# Interface replacements in a minibinder against a RelE/ParE family toxin

The target was a RelE/ParE family toxin from a type II toxin-antitoxin system of Hyphomicrobiales. The site was a largely helical surface that combined aromatic and aliphatic side chains with charged ones, and the binder was an 82-residue helical minibinder.

Target sequence: MGKLHYSRQAREDLFDIWLYVALHHSDALADAIYDRIAERCARLAAHPKLGALRSDIGPEARALVVERWLVLYRVTDYGAQVVRVIDGARDISMIGWNPE

Starting binder sequence: SPEVERKYSSLWNVLKRMVKPEAKSPEDLEELAFKLMKMQVEDQIGKRGKKKGMSPEEIEKQIAEVLASREGTEAFVRELFQ

Structure prediction before any mutation:
Amino acid sequence: MGKLHYSRQAREDLFDIWLYVALHHSDALADAIYDRIAERCARLAAHPKLGALRSDIGPEARALVVERWLVLYRVTDYGAQVVRVIDGARDISMIGWNPE
Amino acid sequence: SPEVERKYSSLWNVLKRMVKPEAKSPEDLEELAFKLMKMQVEDQIGKRGKKKGMSPEEIEKQIAEVLASREGTEAFVRELFQ
Repeated sequence: MGKLHYSRQAREDLFDIWLYVALHHSDALADAIYDRIAERCARLAAHPKLGALRSDIGPEARALVVERWLVLYRVTDYGAQVVRVIDGARDISMIGWNPE
Repeated sequence: SPEVERKYSSLWNVLKRMVKPEAKSPEDLEELAFKLMKMQVEDQIGKRGKKKGMSPEEIEKQIAEVLASREGTEAFVRELFQ
């Protein structure tokens, strides 16, 4: 049975997303966005190769697109580790890839 | 303020959902969610301090002061919504 782990940076990314949306729009929208991202990420526990390889970001890096957000993760021996959750419109070359 | 309390409650529920796969009991869920809250408060203080030009030492002192108690930690979170 696969497991999903969020790195410290990924949890910070998610918190920042939630906080930004809650402050500038609504907590209801922030919850909905978090739930959508979490639902898609949860599938990685059983299907860790669901996202496309992104060797341009880093070795072993994979990406799962969730609306405007890009979930950057890697396959692990236990399942998957989410490393970053970023705005897909950002310049990807500026992203740090530091898996736990 | 009812709006602040609603946002705080929503955030608290999101934190619990984030740690639920790791939790072994309702008490463990609460403990893990609060631990995650502390980590996020630490990150927010760090980001704000860097924007204000605070030294790493000043930032760490502020983190220690805010995180010294549960009440201080929760008050910081509530102020994020004001």

The target's F15, W18, L19 and Y34 supplied much of the site's nonpolar surface, while R8 and R11 were basic and E12, D16, D27, D31 and D35 were acidic. Each mutant carried replacements in the binder and was compared with the reference, the best design at that point. All structures and outcomes were computed, so each verdict rested on a predicted interface and none on an experiment.

## The aromatic surface and its borders

The binder was first modified through D43Y/F81L, and its predicted affinity fell sharply. In the reference, binder D43 lay against target E12, close to the like charges of E12 and D16, and binder F81 rested on target W18 and L19. The mutant could not be placed reliably on the target, so the contacts did not reveal which replacement was responsible.

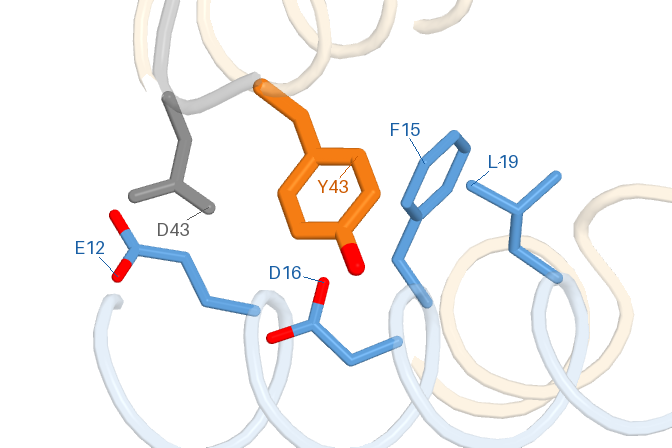
D43Y is overlaid on the reference pose near target E12, F15, D16 and L19, with the old side chain in gray, the new one in orange and target residues in blue. The close-ups each come from a single predicted structure, whose polar contacts are dashed; the text follows the consensus of the predictions, so the two can differ.

With M18F/Q40R, the predicted affinity of the binder also dropped steeply. Binder M18 had touched target Y34, and binder Q40 had lain against target E12 and F15. No dependable complex was obtained. A rigid ring at position 18 or a long, charged side chain at position 40 may have fitted poorly beside the target's aromatic residues.

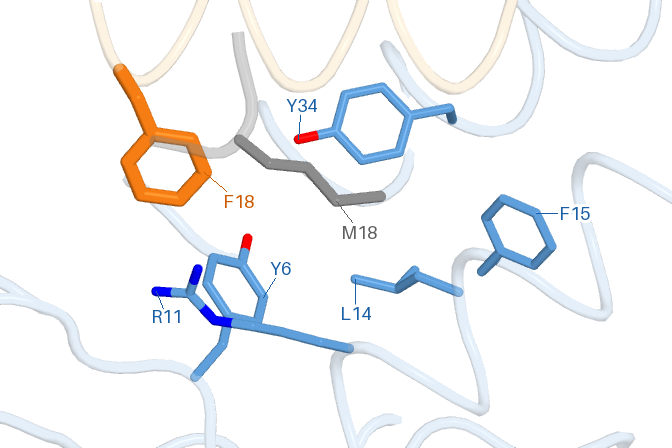
M18F is overlaid on the reference pose near target R11, L14, F15 and Y34.

The binder with L11K/M18V was a far weaker predicted hit than the reference. Binder L11 had covered target F15 and W18, where lysine would probably bury a charge, and valine offered less reach toward target Y34 than methionine. Both explanations remained inferences, because the mutant's position on the target was uncertain.

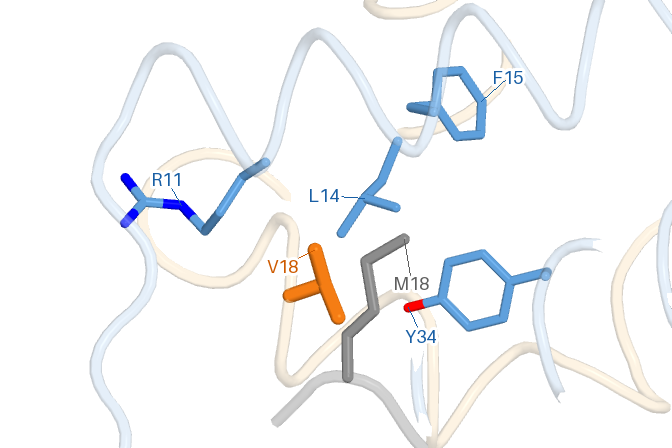
M18V is shown with target R11, L14, F15 and Y34.

When the binder took on R17K/D43Y, the result was a large predicted loss of binding. Binder R17 had formed a salt bridge with target D35, and lysine kept the charge needed for it, while tyrosine removed an acid from beside target E12 and D16. The old contacts did not explain the loss, and no trustworthy new ones were available.

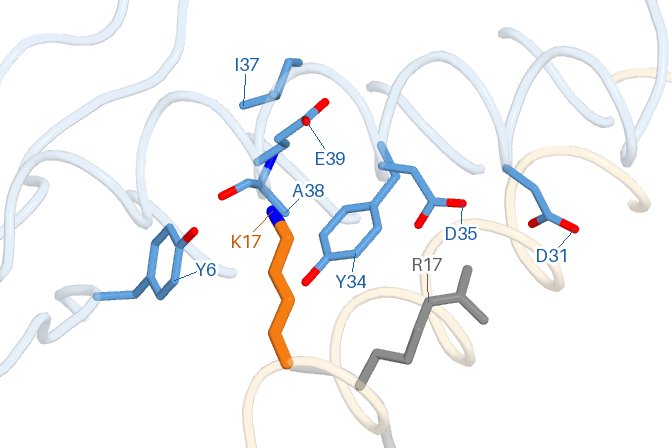
R17K is overlaid on the reference pose near target D31, Y34, D35 and E39.

What V14E/D43T did to modelled binding was weaken it greatly. Binder V14 had sat against target W18 and Y34, a nonpolar setting in which a carboxylate would be costly to strip of water. The mutant had no well-defined placement, however, and a contribution from threonine at position 43 could not be excluded.

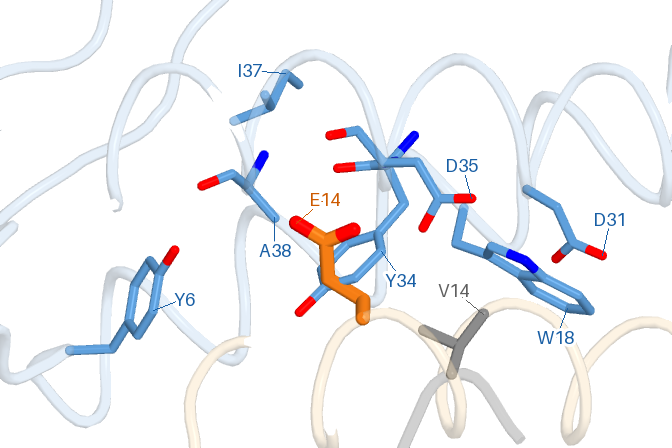
V14E is overlaid on the reference pose near target W18, D31, Y34 and D35.

The binder was next modified through V14Y/D43N, and its computed affinity again fell far below that of the reference. Asparagine removed the charge near target E12 with little change in size, whereas tyrosine needed much more room than valine beside target W18 and Y34. Crowding was plausible, although no reliable structure confirmed it. The starting design remained the reference.

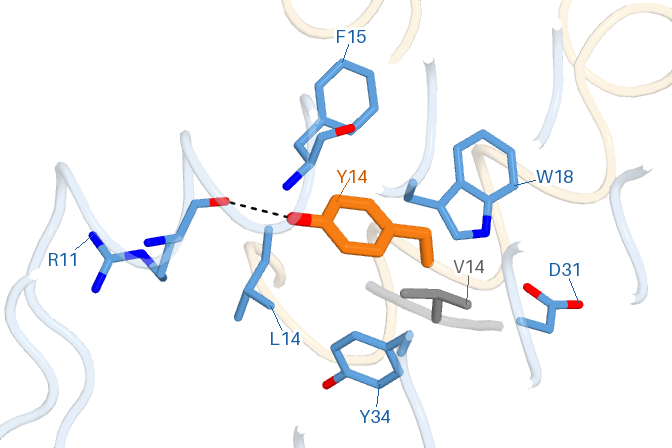
V14Y is shown with target F15, W18, D31 and Y34.

## The acidic patches

With S10R/M39Q, the predicted affinity of the binder rose sharply. Binder S10 had made a hydrogen bond to target D27. The longer R10 formed salt bridges with target D27 and D31 and also lay against W18 and A28, while binder Q39 touched target R8 as methionine had. Binder K7 lost its salt bridge to target D27 and its hydrogen bond to the backbone of target A22.

The new contacts suggested that arginine suited this spot, where acids adjoin an aromatic ring, although neither replacement was tested alone. Both were carried forward in the new reference.

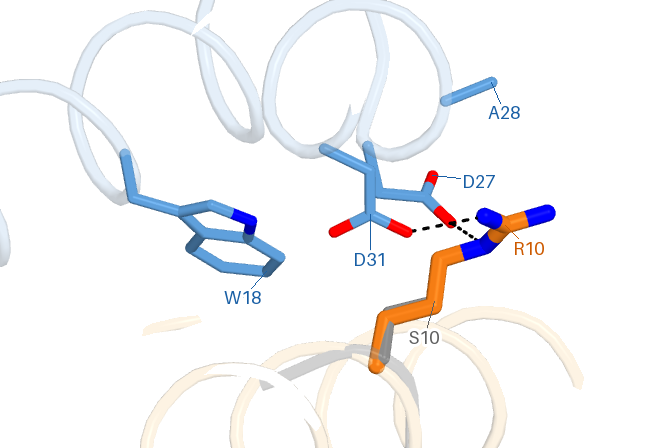
S10R is shown with target W18, D27, A28 and D31.

The binder with R10L/K47Y was a much weaker predicted hit than this reference. Binder R10 had paired with target D27 and D31, and binder K47 with target E12 and D16. The mutant could not be positioned with confidence, possibly because it withdrew positive charge from both acidic patches at once.

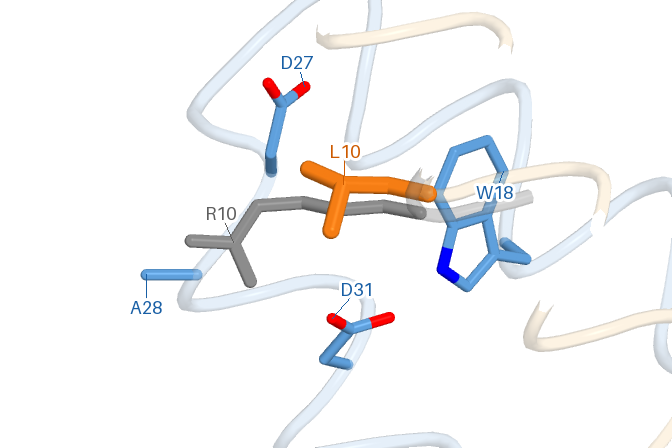
R10L is shown with target W18, D27, A28 and D31.

When the binder took on R17K/D43Y, this time alongside R10 and Q39, the result was an improvement in predicted binding. Binder K17 kept the salt bridge to target D35 and added contact with Y34. Binder D43 had paired with target R8 but sat near the like charge of E12. Y43 gave up that pairing, lay against target E12 and D16, and made a hydrogen bond to D16. Binder L80 also gained contact with target F15.

Reduced repulsion and added packing may both have helped. The same pair had been strongly unfavorable in the starting design, so its effect evidently depended on the surrounding sequence. Both replacements were retained in the reference.

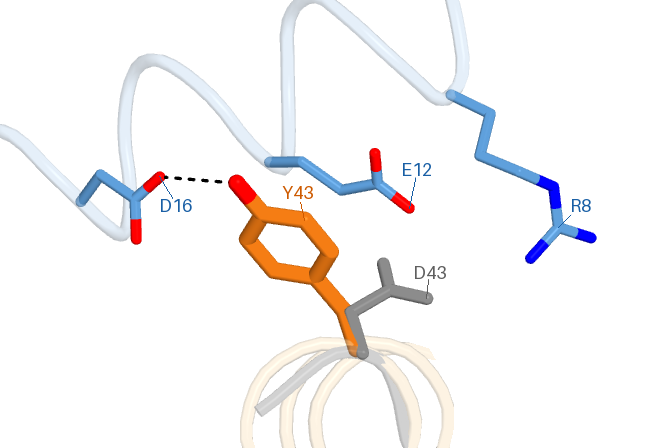
D43Y is shown with target R8, E12 and D16.

## The basic patch and the binder's C-terminal contacts

What W12F/L36E did to predicted binding was leave it about as it was. Binder position 12 had no persistent target contact with either side chain. Binder L36 had leaned on target R11, whereas E36 formed salt bridges with R8 and R11. Hydrogen bonds appeared from binder Q39 to target R8 and from binder Q40 to the backbone of target R11, but Q40 stopped touching target E12 and binder L80 left target F15. Gains and losses may have cancelled, and the reference was kept.

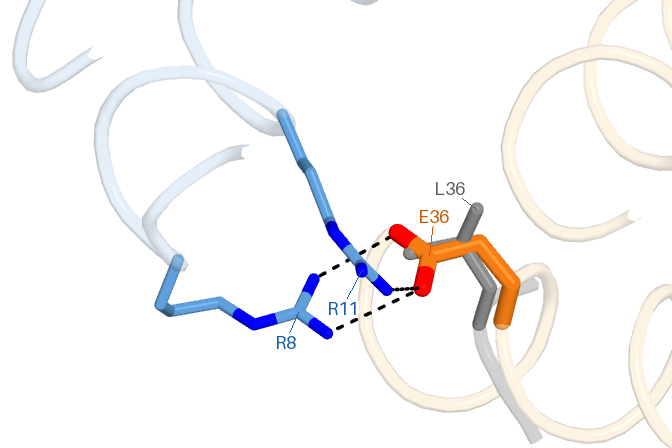
L36E is shown with target R8 and R11.

The binder was then modified through M37L/F81L, and its computed affinity held roughly steady. Binder position 37 made no lasting contact before or after. L81 still reached target W18 but no longer L19. Binder R10 and V14 lost contact with target W18, as did binder L80 with target L19. Leucine thus appeared tolerable here despite the thinner packing, but the pair was not adopted.

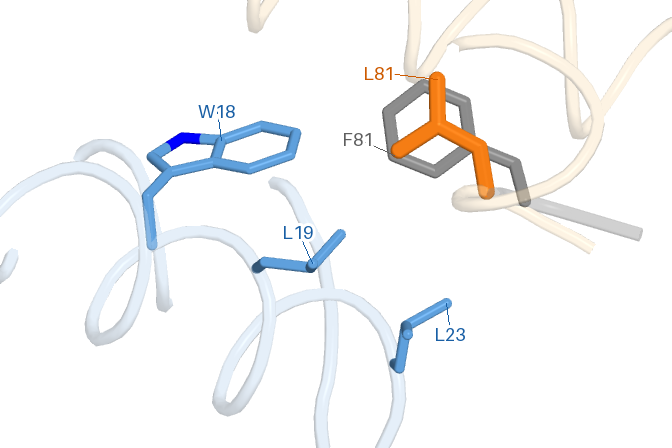
F81L is shown with target W18, L19 and L23.

With L36R/F81H, the predicted affinity of the binder fell steeply. Arginine would have brought a positive charge up to target R11, and histidine a more polar ring to target W18 and L19. Either could have been unfavorable, and no credible complex was available to distinguish them.

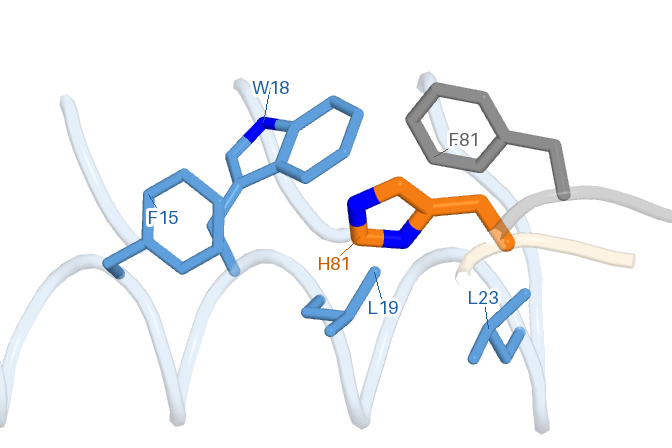
F81H is overlaid on the reference pose near target F15, W18, L19 and L23.

The binder with L36W/Q40L was a weaker predicted hit than the reference. Both positions kept their partners, with W36 against target R11 and L40 against target E12 and F15. Elsewhere, binder L15 and L80 lost contact with target F15, and binder M18 with target R11, although binder K7 regained its hydrogen bond to the backbone of target A22. The pattern suggested a shift in how the binder sat on the nonpolar surface.

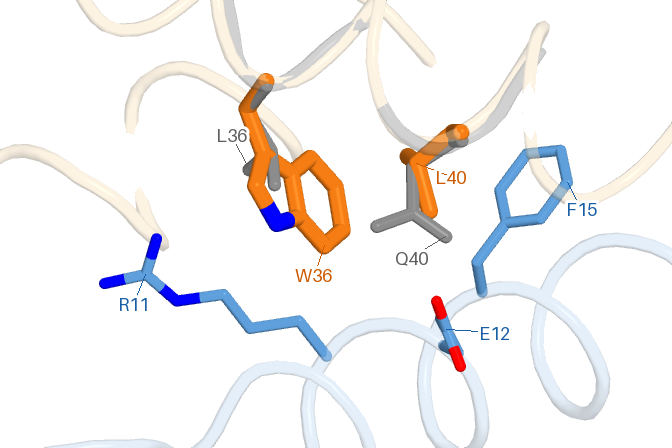
Q40L and L36W are shown with target R11, E12 and F15.

When the binder took on L36Y/K47N, the result was a loss of modelled binding. Y36 stayed against target R11 and added a hydrogen bond to its backbone, and binder K7 again bonded to the backbone of target A22. The shorter, neutral N47 lost the salt bridge to target D16 and found no other stable partner. The added hydrogen bonds evidently did not ensure a better interface.

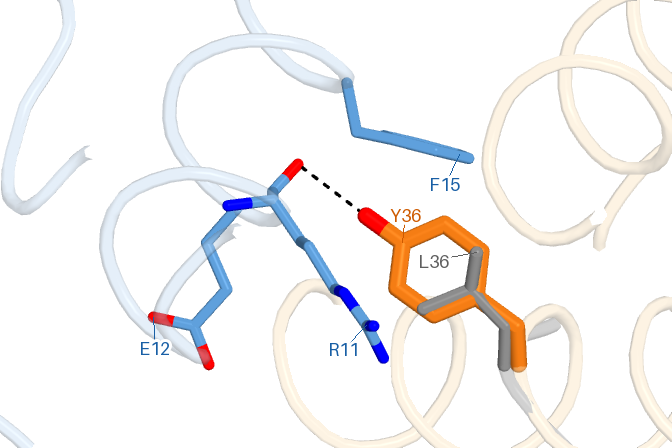
L36Y is shown with target R11, E12 and F15.

What K47N/F81L did to predicted binding was leave it essentially unchanged. N47 again gave up target D16, and L81 touched only target W18. Binder R10 lost contact with target W18, and binder L80 with target L19. Because K47N was tolerated here, tyrosine at position 36 became the likelier cause of the preceding loss, though neither mutant isolated it. The reference stayed in place.

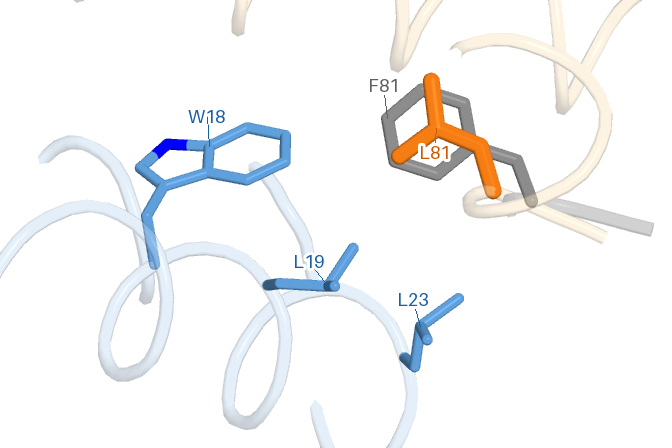
F81L is shown with target W18, L19 and L23.

## The surface around target D27

The binder was modified through R10A/L36F, and its predicted affinity fell. A10 still touched target W18 and D27 but could not form arginine's salt bridges, while F36 remained against target R11. Binder K7 traded contact with target D27 for a hydrogen bond to the backbone of A22, and binder F81 reached target L23. Binder M18 and L80 separated from target R11 and F15, respectively. The missing charge and the bulkier residue at position 36 were both plausible causes.

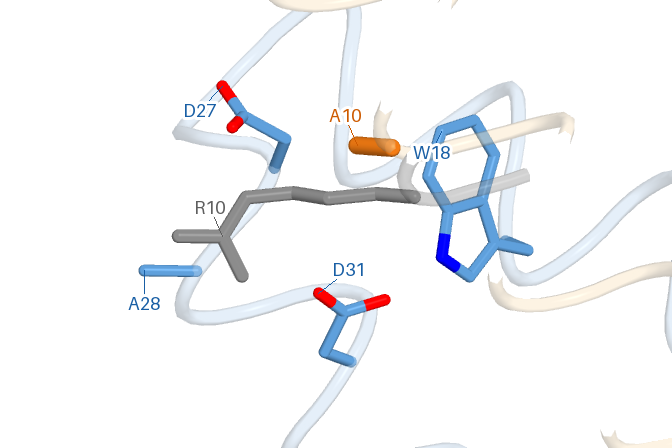
R10A is shown with target W18, D27, A28 and D31.

With K7E/F81Y, the computed affinity of the binder dropped sharply. Binder K7 had lain against target D27, so glutamate would have set one acid beside another. Tyrosine added a hydroxyl to the ring that had rested on target W18 and L19. The mutant's placement was too uncertain to confirm either as the cause.

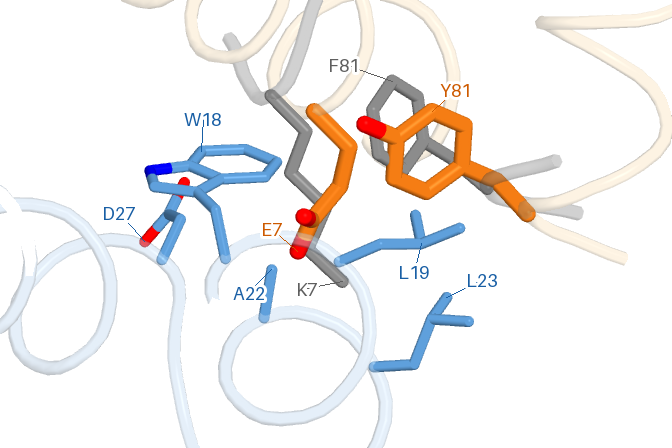
F81Y and K7E are overlaid on the reference pose near target W18, L19, A22, L23 and D27.

The binder with K7E/R10E was a far weaker predicted hit than the reference. E7 sat near the like charge of target D27. E10 still touched target W18 and D27, but the salt bridges were gone and its carboxylate lay close to target D31. Binder F81 gained contact with target L23, while binder M18 and L80 lost target R11 and F15, respectively. Repulsion at this acidic patch was the simplest interpretation.

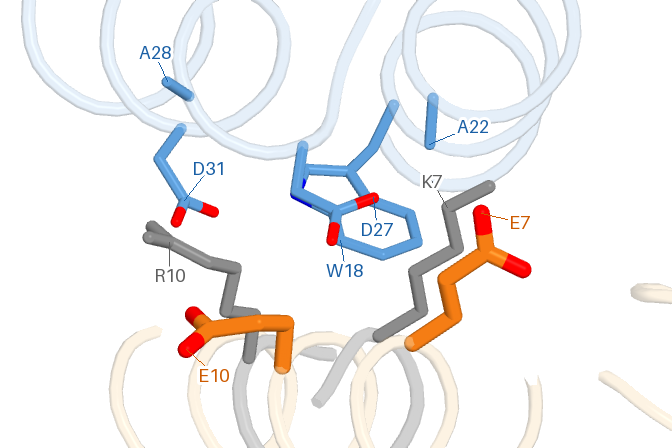
R10E and K7E are shown with target W18, A22, D27, A28 and D31.

## The interface as a whole

The best design of the series carried S10R/R17K/M39Q/D43Y. It ranked far above the starting design in predicted binding, and its interface was modelled with confidence.

Final binder sequence: SPEVERKYSRLWNVLKKMVKPEAKSPEDLEELAFKLMKQQVEYQIGKRGKKKGMSPEEIEKQIAEVLASREGTEAFVRELFQ

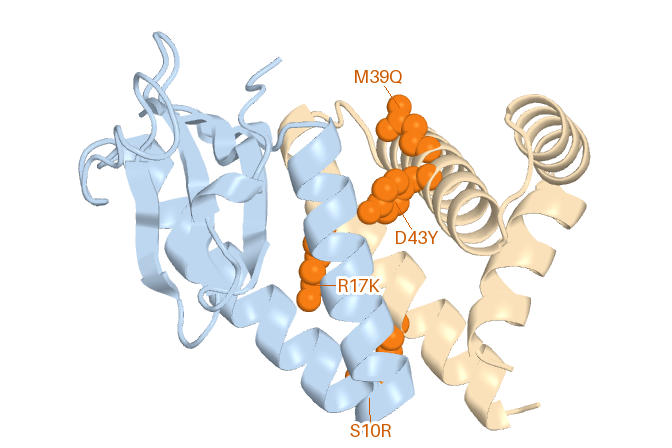
The final complex is shown with the target in pale blue, the binder in pale orange and the side chains that differ from the start as orange spheres.

The predictions favored nonpolar cover for target F15, W18, L19 and Y34, supplied by binder L11, V14, L15, M18, L80 and F81. Leucine could stand in at position 81 in the improved background, whereas mutants with histidine or tyrosine there ranked far lower. So did those with a charge at position 11 or 14, or a large ring at 14 or 18, although every replacement was assessed as part of a pair.

Around this core, the predictions favored basic side chains facing the target's acids, most clearly arginine at binder position 10 for target D27 and D31. Binder R6 and K7 also faced target D27, and binder K17 paired with target D35. Near target E12, F15 and D16, the preferred design kept glutamines at positions 40 and 44 and placed tyrosine at 43, which was favored together with K17 only once R10 and Q39 were present. The salt bridge from binder K47 appeared dispensable in at least one combination.

At target R11, the preferred design retained a salt bridge from binder E22, and the predictions accepted leucine or glutamate at binder position 36. They argued against aromatic or basic side chains at that position, and against acids at binder positions 7 and 10.